Mutating an antibody Fv against a bacterial glutaredoxin

The starting design is an antibody Fv that sits across several helices and loops of a glutaredoxin from an Acidobacteriota bacterium. Nothing here has been measured: every structure and outcome is a prediction.

Target sequence: MSSELKQQVEDLIVNNPVHVFMKGTPEWPQCGFSKATCDALRSIDVQFTATNVLEDLDDYRATLLDVAAWPTIPQVFIGGDFVGGCDIVLEMLRNGELEEKIGALTEE

Starting design: VH: EVQLQESGPSLVKPSQTLSLTCSVTGDSIDDDIWSWIRKFPGNKLEYMGYIDDDGYTFYHPSLKSRISITRDTSKNQYYLQLNSVTTEDTATYYCARYGDDYWGQGTSVTVSS VL: DIVLTQSPATLSVTPGDSVSLSCRASQSVSTILHWYQQKSHESPRLLIKYADELDSGIPSRFSGSGSGTDFTLSINSVETEDFGMYFCQQSRGPVPTFGGGTKLEIK

Numbering runs sequentially along each chain, and residues without a chain label belong to the target. Heavy-chain Asp52, Asp53 and Asp54 meet the positive charges of Lys23 and Arg61, while nearby aromatic rings rest against Pro71 and Thr72. The light chain covers Trp70 and the helical surface from Ile88 to Glu97.

The first mutant, bearing heavy-chain p.Tyr56Met and p.Phe58Arg with light-chain p.Asp52Gln and p.Arg92Met, is predicted to fall far short of the starting design. It has no reliable pose, so its contacts are unknown. The original side chains covered Arg61, Pro71 and Ile88, paired with Arg94 and hydrogen-bonded to the Val83 backbone, probably too much to disturb at once.

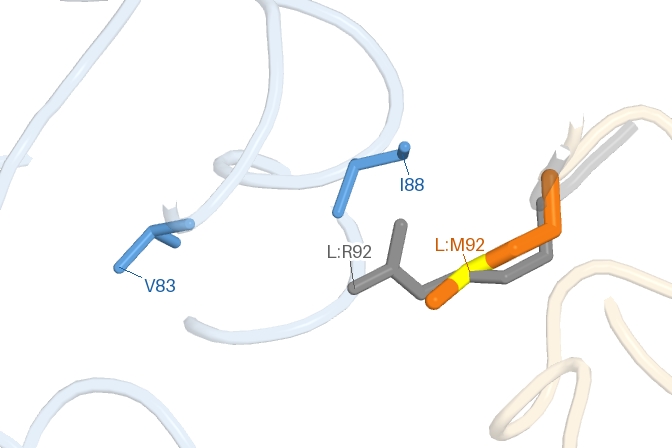
Light-chain p.Arg92Met is overlaid on the earlier pose, with the old side chain gray, the new one orange, and target Val83 and Ile88 blue. In every panel, a dashed line is a polar contact in that particular model; the discussion ignores those that don't recur across predictions.

With heavy-chain p.Asp53Tyr and light-chain p.Ser91Val, the binder likely ranks far below the start. No convincing pose emerges. Tyrosine cannot replace the aspartate's salt bridge to Lys23, a plausible cost, though changing the serine that grazed Trp70 and Ile88 may also matter.

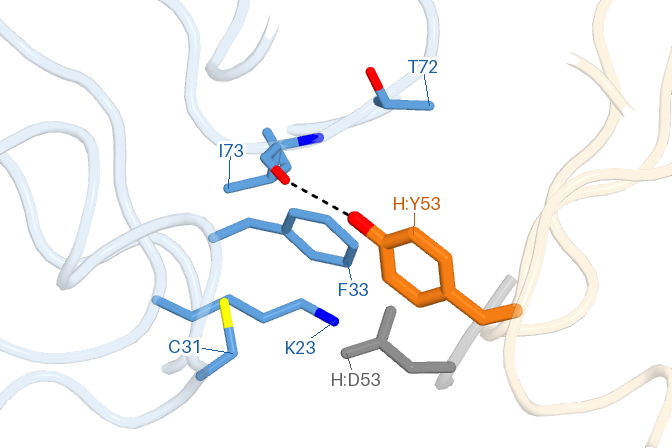
Heavy-chain p.Asp53Tyr is shown with target Lys23, Cys31, Phe33, Thr72 and Ile73.

In the light-chain p.Ile32Leu mutant, predicted binding is weaker than at the start. Leucine still lies against Ile88 and Glu91, but light-chain Arg92 loses its hydrogen bond to the Val83 backbone. Moving the side chain's branch point may nudge the neighboring loop.

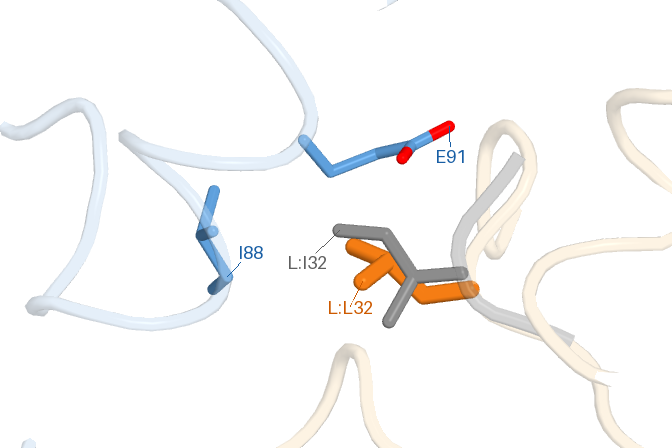
Light-chain p.Ile32Leu sits beside target Ile88 and Glu91.

Heavy-chain p.Ile33Tyr with light-chain p.Glu53Gln brings a predicted affinity gain. In CDR-H1, isoleucine touched only Phe33, whereas tyrosine also reaches Thr72 and hydrogen-bonds to the Ile73 backbone. In CDR-L2, glutamine settles against Arg94, which glutamate only brushed. Either could help, and both enter the working design, the best so far and the base for the next mutant.

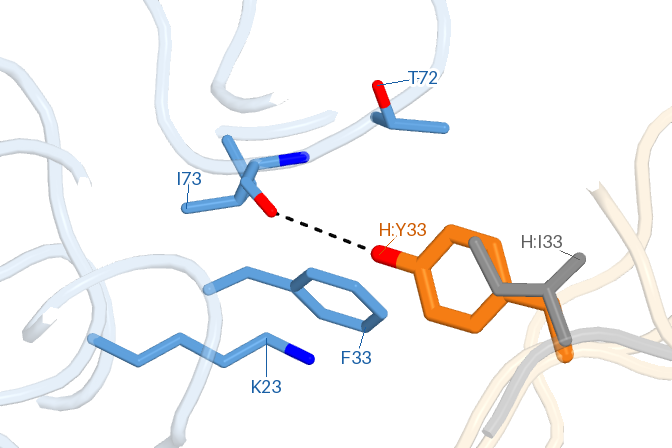
Heavy-chain p.Ile33Tyr appears among target Lys23, Phe33, Thr72 and Ile73.

Heavy-chain p.Asp52Val pushes predicted binding upward and is kept. This CDR-H2 position gives up a salt bridge to Arg61 for a glancing touch on Thr72, so the contacts alone do not explain the gain. Perhaps three consecutive aspartates crowd too much charge together, especially as heavy-chain Asp54 already pairs with Arg61.

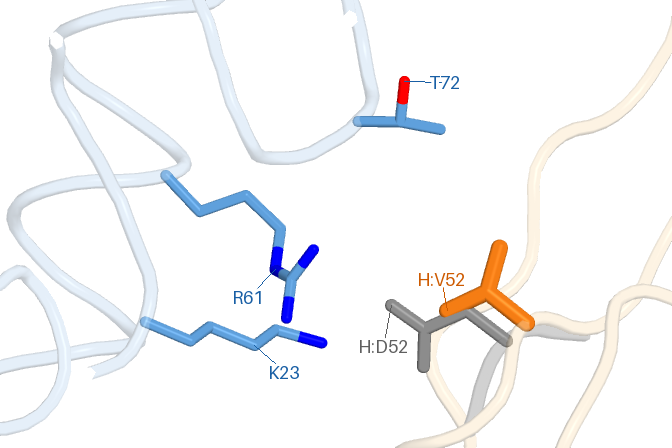
Heavy-chain p.Asp52Val is shown with target Lys23, Arg61 and Thr72.

The binder bearing heavy-chain p.Tyr56Asp and light-chain p.Gln53Trp is predicted to underperform the working design badly. Its placement is unresolved. Aspartate lacks the broad ring that lay against Arg61 and Pro71, while tryptophan adds bulk where glutamine met Arg94; either could be responsible.

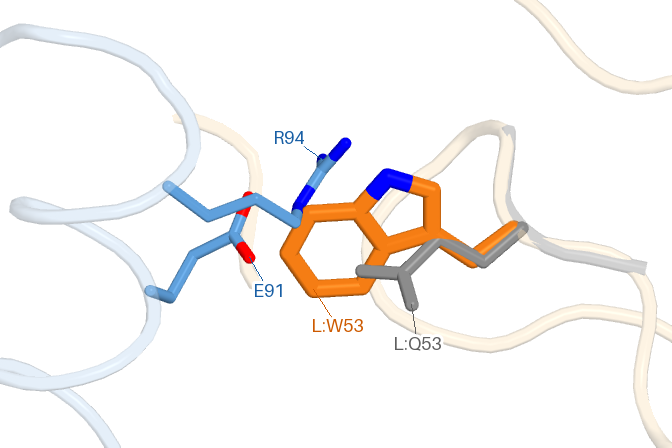
Light-chain p.Gln53Trp is overlaid on the earlier pose near target Glu91 and Arg94.

With heavy-chain p.Asp54Tyr and p.Tyr98His, the binder likely ranks below the working design. The new tyrosine trades salt bridges to Lys23 and Arg61 for contact with Leu57, and the CDR-H3 histidine loses a faint touch on Asp87. Heavy-chain Asp53 picks up Arg61, and heavy-chain Tyr56 shifts from Pro71 to Asp58, apparently without making up the difference.

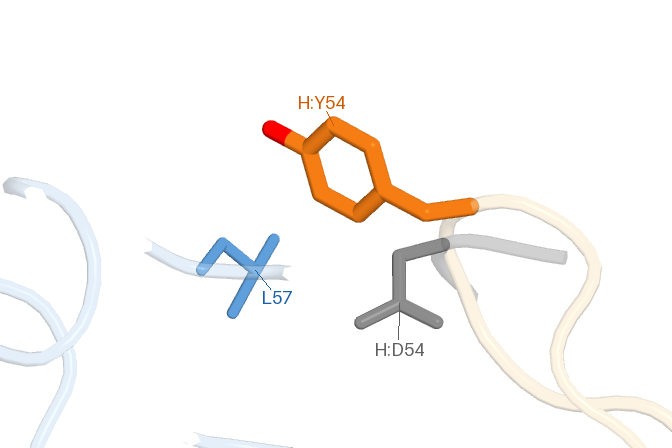
Heavy-chain p.Asp54Tyr appears beside target Leu57, with the old binder overlaid on the new pose.

In the mutant with light-chain p.Tyr50His and p.Gln53Trp, modelled binding is weaker than in the working design. Histidine preserves the contacts with Glu91 and Arg94 and adds a hydrogen bond to Glu91, while tryptophan still leans on Arg94. Even the bond from heavy-chain Tyr33 to Ile73, which comes and goes between models, is present. The contacts leave this loss unexplained.

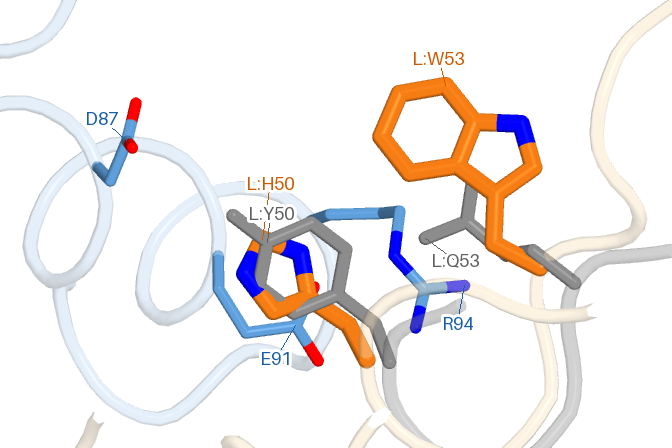
Light-chain p.Tyr50His and p.Gln53Trp are shown with target Asp87, Glu91 and Arg94.

Heavy-chain p.Asp53Ile with light-chain p.Asp52Lys gives a large predicted affinity loss, with no dependable pose. The aspartates paired with Lys23 and Arg94, respectively. Removing both salt bridges and putting a positive charge near the arginine probably spoils the electrostatic match.

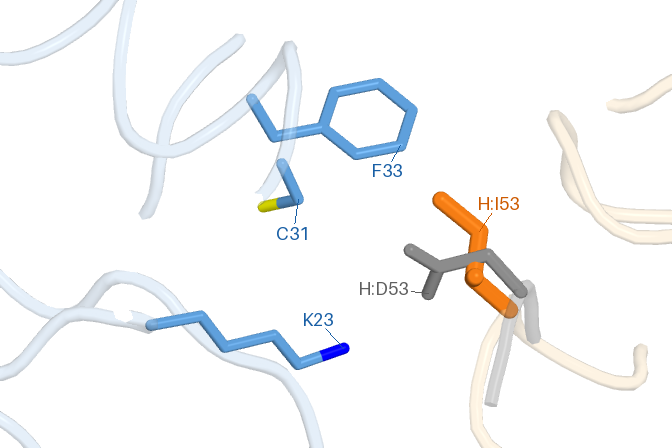
Heavy-chain p.Asp53Ile is overlaid on the earlier pose near target Lys23, Cys31 and Phe33.

Together, heavy-chain p.Asp54Met, p.Tyr56Asp and p.Phe58Trp and light-chain p.Thr31Lys push predicted binding sharply downward. The new contacts cannot be read reliably. The old ones included salt bridges to Lys23 and Arg61, ring contacts with Pro71, and threonine's hydrogen bonds to Glu91 and Asn95, so both halves of the interface may suffer.

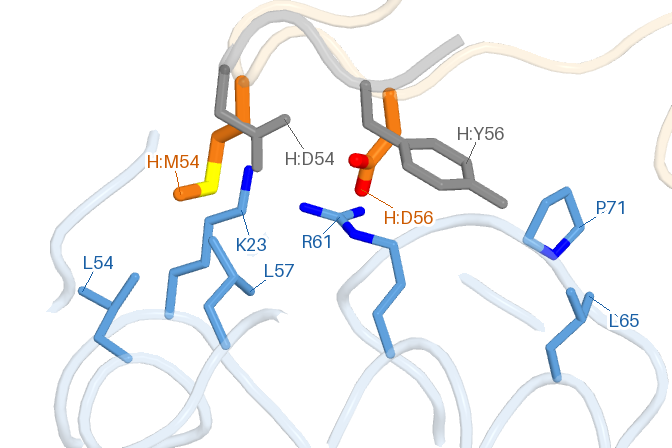
Heavy-chain p.Asp54Met and p.Tyr56Asp are overlaid on the earlier pose among target residues including Lys23, Arg61 and Pro71.

The binder bearing heavy-chain p.Asp54Glu and p.Phe58Tyr is predicted to do far worse than the working design, and its pose is uncertain. Both mutations look conservative. Glutamate's extra carbon might misplace the charge between Lys23 and Arg61, or the added hydroxyl might fit poorly near Pro71.

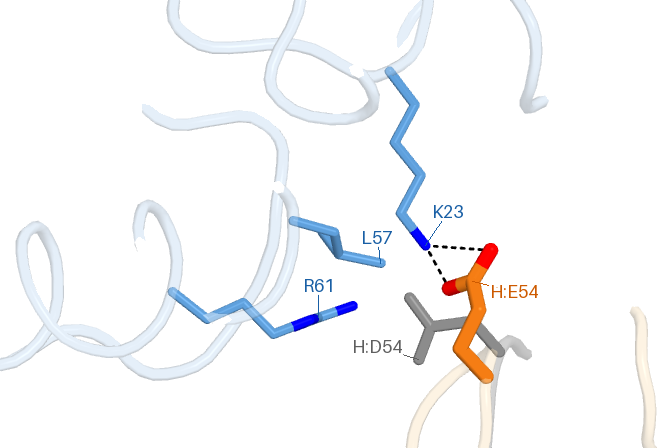
Heavy-chain p.Asp54Glu is shown with target Lys23, Leu57 and Arg61.

With heavy-chain p.Tyr56Ala and light-chain p.Tyr50Lys, the binder likely ranks far below the working design. No trustworthy pose is found. One ring covered Arg61 and Pro71 and the other Glu91, so lost packing is a reasonable explanation; lysine may also repel Arg94.

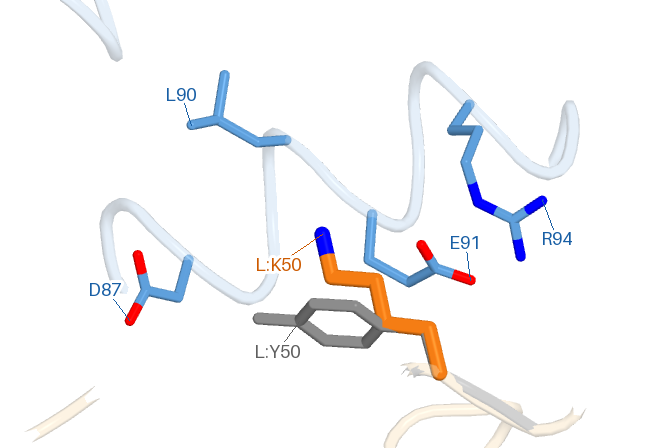
Light-chain p.Tyr50Lys is overlaid on the earlier pose near target Asp87, Leu90, Glu91 and Arg94.

In the mutant with heavy-chain p.Tyr33Val and p.Tyr98Ser, computed binding is weaker than in the working design. Neither smaller side chain keeps a steady contact. The first tyrosine lay against Phe33 and Thr72 while the second only grazed Asp87, suggesting, without proving, that the first matters more.

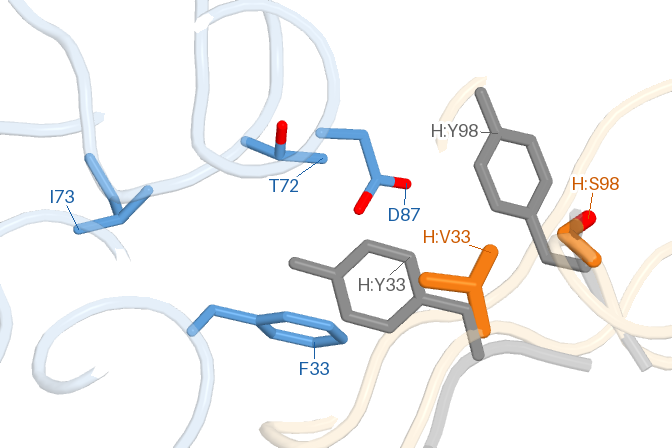
Heavy-chain p.Tyr33Val and p.Tyr98Ser appear with target Phe33, Thr72, Ile73 and Asp87.

Light-chain p.Arg92Ile with p.Gly93Ser yields a predicted affinity gain, and both CDR-L3 mutations join the working design. Arginine's bond to Val83 disappears, isoleucine only skims Trp70 and Ile88, and serine, like glycine, hardly meets Trp70. Light-chain Pro94 gains contact with Pro71 as heavy-chain Tyr50 leaves Thr72. The loop may sit better, but the contacts give no clear reason.

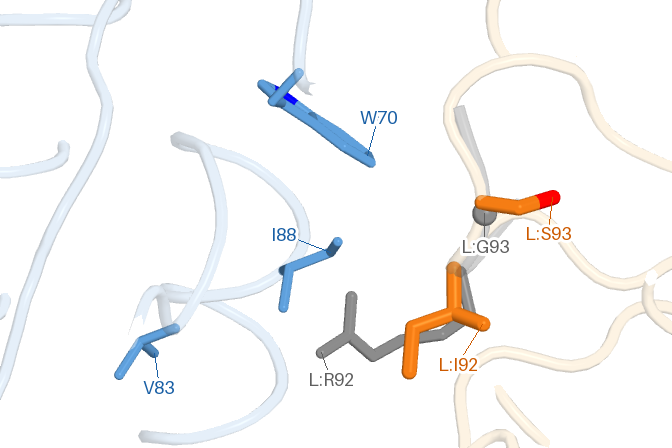
Light-chain p.Arg92Ile and p.Gly93Ser are shown with target Trp70, Val83 and Ile88.

Heavy-chain p.Thr57Ala with light-chain p.Ile32Met, p.Ser91Thr and p.Val95Ile pushes predicted binding upward, and all four are kept. The flexible CDR-L1 methionine spans Ile88 and Glu91, where isoleucine had retained only Glu91. The new threonine grazes Ile88, and the other two positions make no lasting contact. Light-chain Thr31 regains packing against Glu91, while heavy-chain Tyr56 leaves Pro71. Methionine's reach may help, but its effect is not isolated.

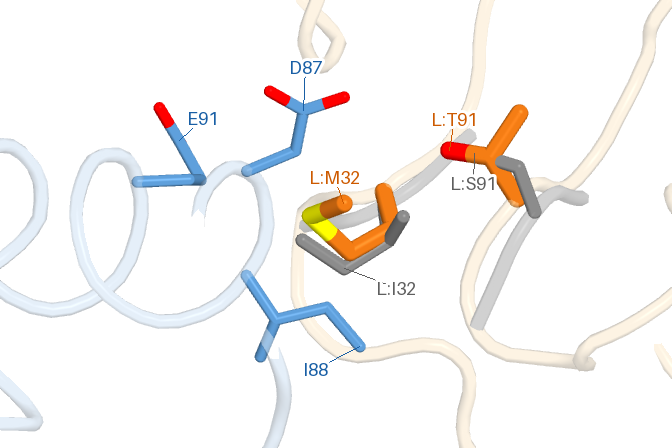
Light-chain p.Ile32Met and p.Ser91Thr appear with target Asp87, Ile88 and Glu91.

The binder bearing heavy-chain p.Phe58Asp and p.Tyr98Trp with light-chain p.Thr31Ala and p.Thr91Ser is predicted to trail the working design by a wide margin. The heavy-chain replacements keep similar contacts, and serine slips away from Ile88. Alanine loses the hydrogen bonds to Glu91 and Asn95, light-chain Ser30 loses those to Asn95 and Glu97, and light-chain Tyr50 loses its backbone bond to Arg94. This unravelling probably outweighs new contacts from heavy-chain Tyr56 to Pro71 and light-chain Gln53 to Glu91.

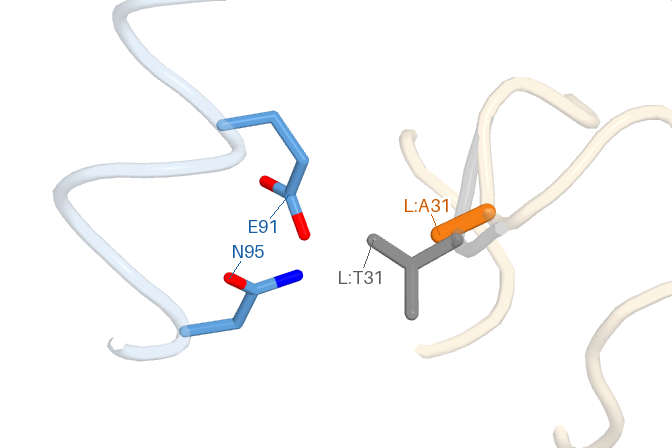
Light-chain p.Thr31Ala sits beside target Glu91 and Asn95.

With heavy-chain p.Tyr33Phe and light-chain p.Ser93Tyr, the binder likely ranks below the working design. Phenylalanine still meets Phe33 and Thr72 but has no hydroxyl for the Ile73 backbone. The new tyrosine, like serine, only brushes Trp70, and light-chain Ser30 loses its bond to Asn95. The missing hydrogen bonds may explain the drop.

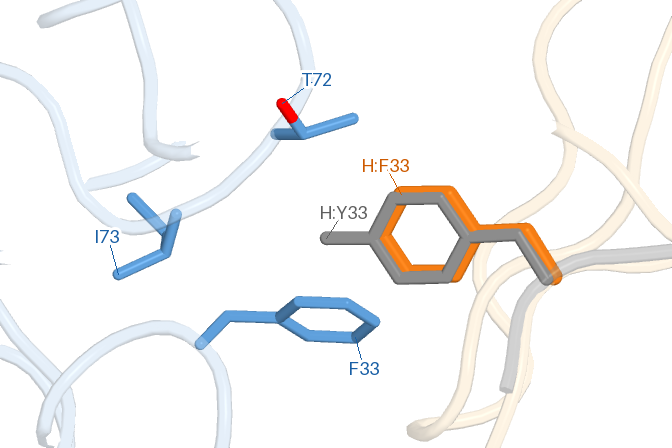
Heavy-chain p.Tyr33Phe is shown with target Phe33, Thr72 and Ile73.

The best design overall carries heavy-chain p.Ile33Tyr, p.Asp52Val and p.Thr57Ala, with light-chain p.Ile32Met, p.Glu53Gln, p.Ser91Thr, p.Arg92Ile, p.Gly93Ser and p.Val95Ile. It is predicted to bind far better than the start, through a confidently modelled interface.

Final design: VH: EVQLQESGPSLVKPSQTLSLTCSVTGDSIDDDYWSWIRKFPGNKLEYMGYIVDDGYAFYHPSLKSRISITRDTSKNQYYLQLNSVTTEDTATYYCARYGDDYWGQGTSVTVSS VL: DIVLTQSPATLSVTPGDSVSLSCRASQSVSTMLHWYQQKSHESPRLLIKYADQLDSGIPSRFSGSGSGTDFTLSINSVETEDFGMYFCQQTISPIPTFGGGTKLEIK

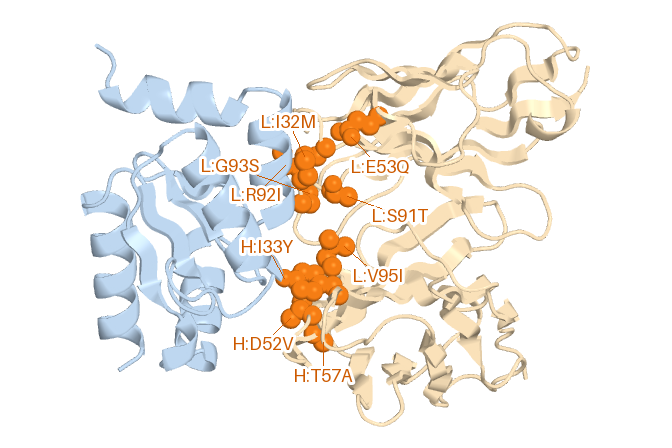
The final complex shows the target in pale blue and the binder in pale orange, with side chains that differ from the start as orange spheres.

On the heavy chain, the predictions favor aspartates at 53 and 54 facing Lys23 and Arg61, with valine preferred over a third acid at 52. They favor tyrosine at 33, offering a ring to Phe33 and a hydroxyl to the Ile73 backbone, and retain aromatics at 50, 56 and 58 against Thr72, Arg61 and Pro71.

On the light chain, they favor small hydroxyl side chains at 30 and 31 for Glu91, Asn95 and Glu97, and methionine at 32 over Ile88. Tyrosine at 50, aspartate at 52 and glutamine at 53 surround Arg94, while proline at 94 meets Trp70 and Pro71.

Most mutations came in groups, so these preferences are largely inferred. The predictions argue against removing the remaining salt bridges, shrinking the contacting rings, placing lysine near Arg94, or assuming that a swap as modest as isoleucine to leucine is harmless.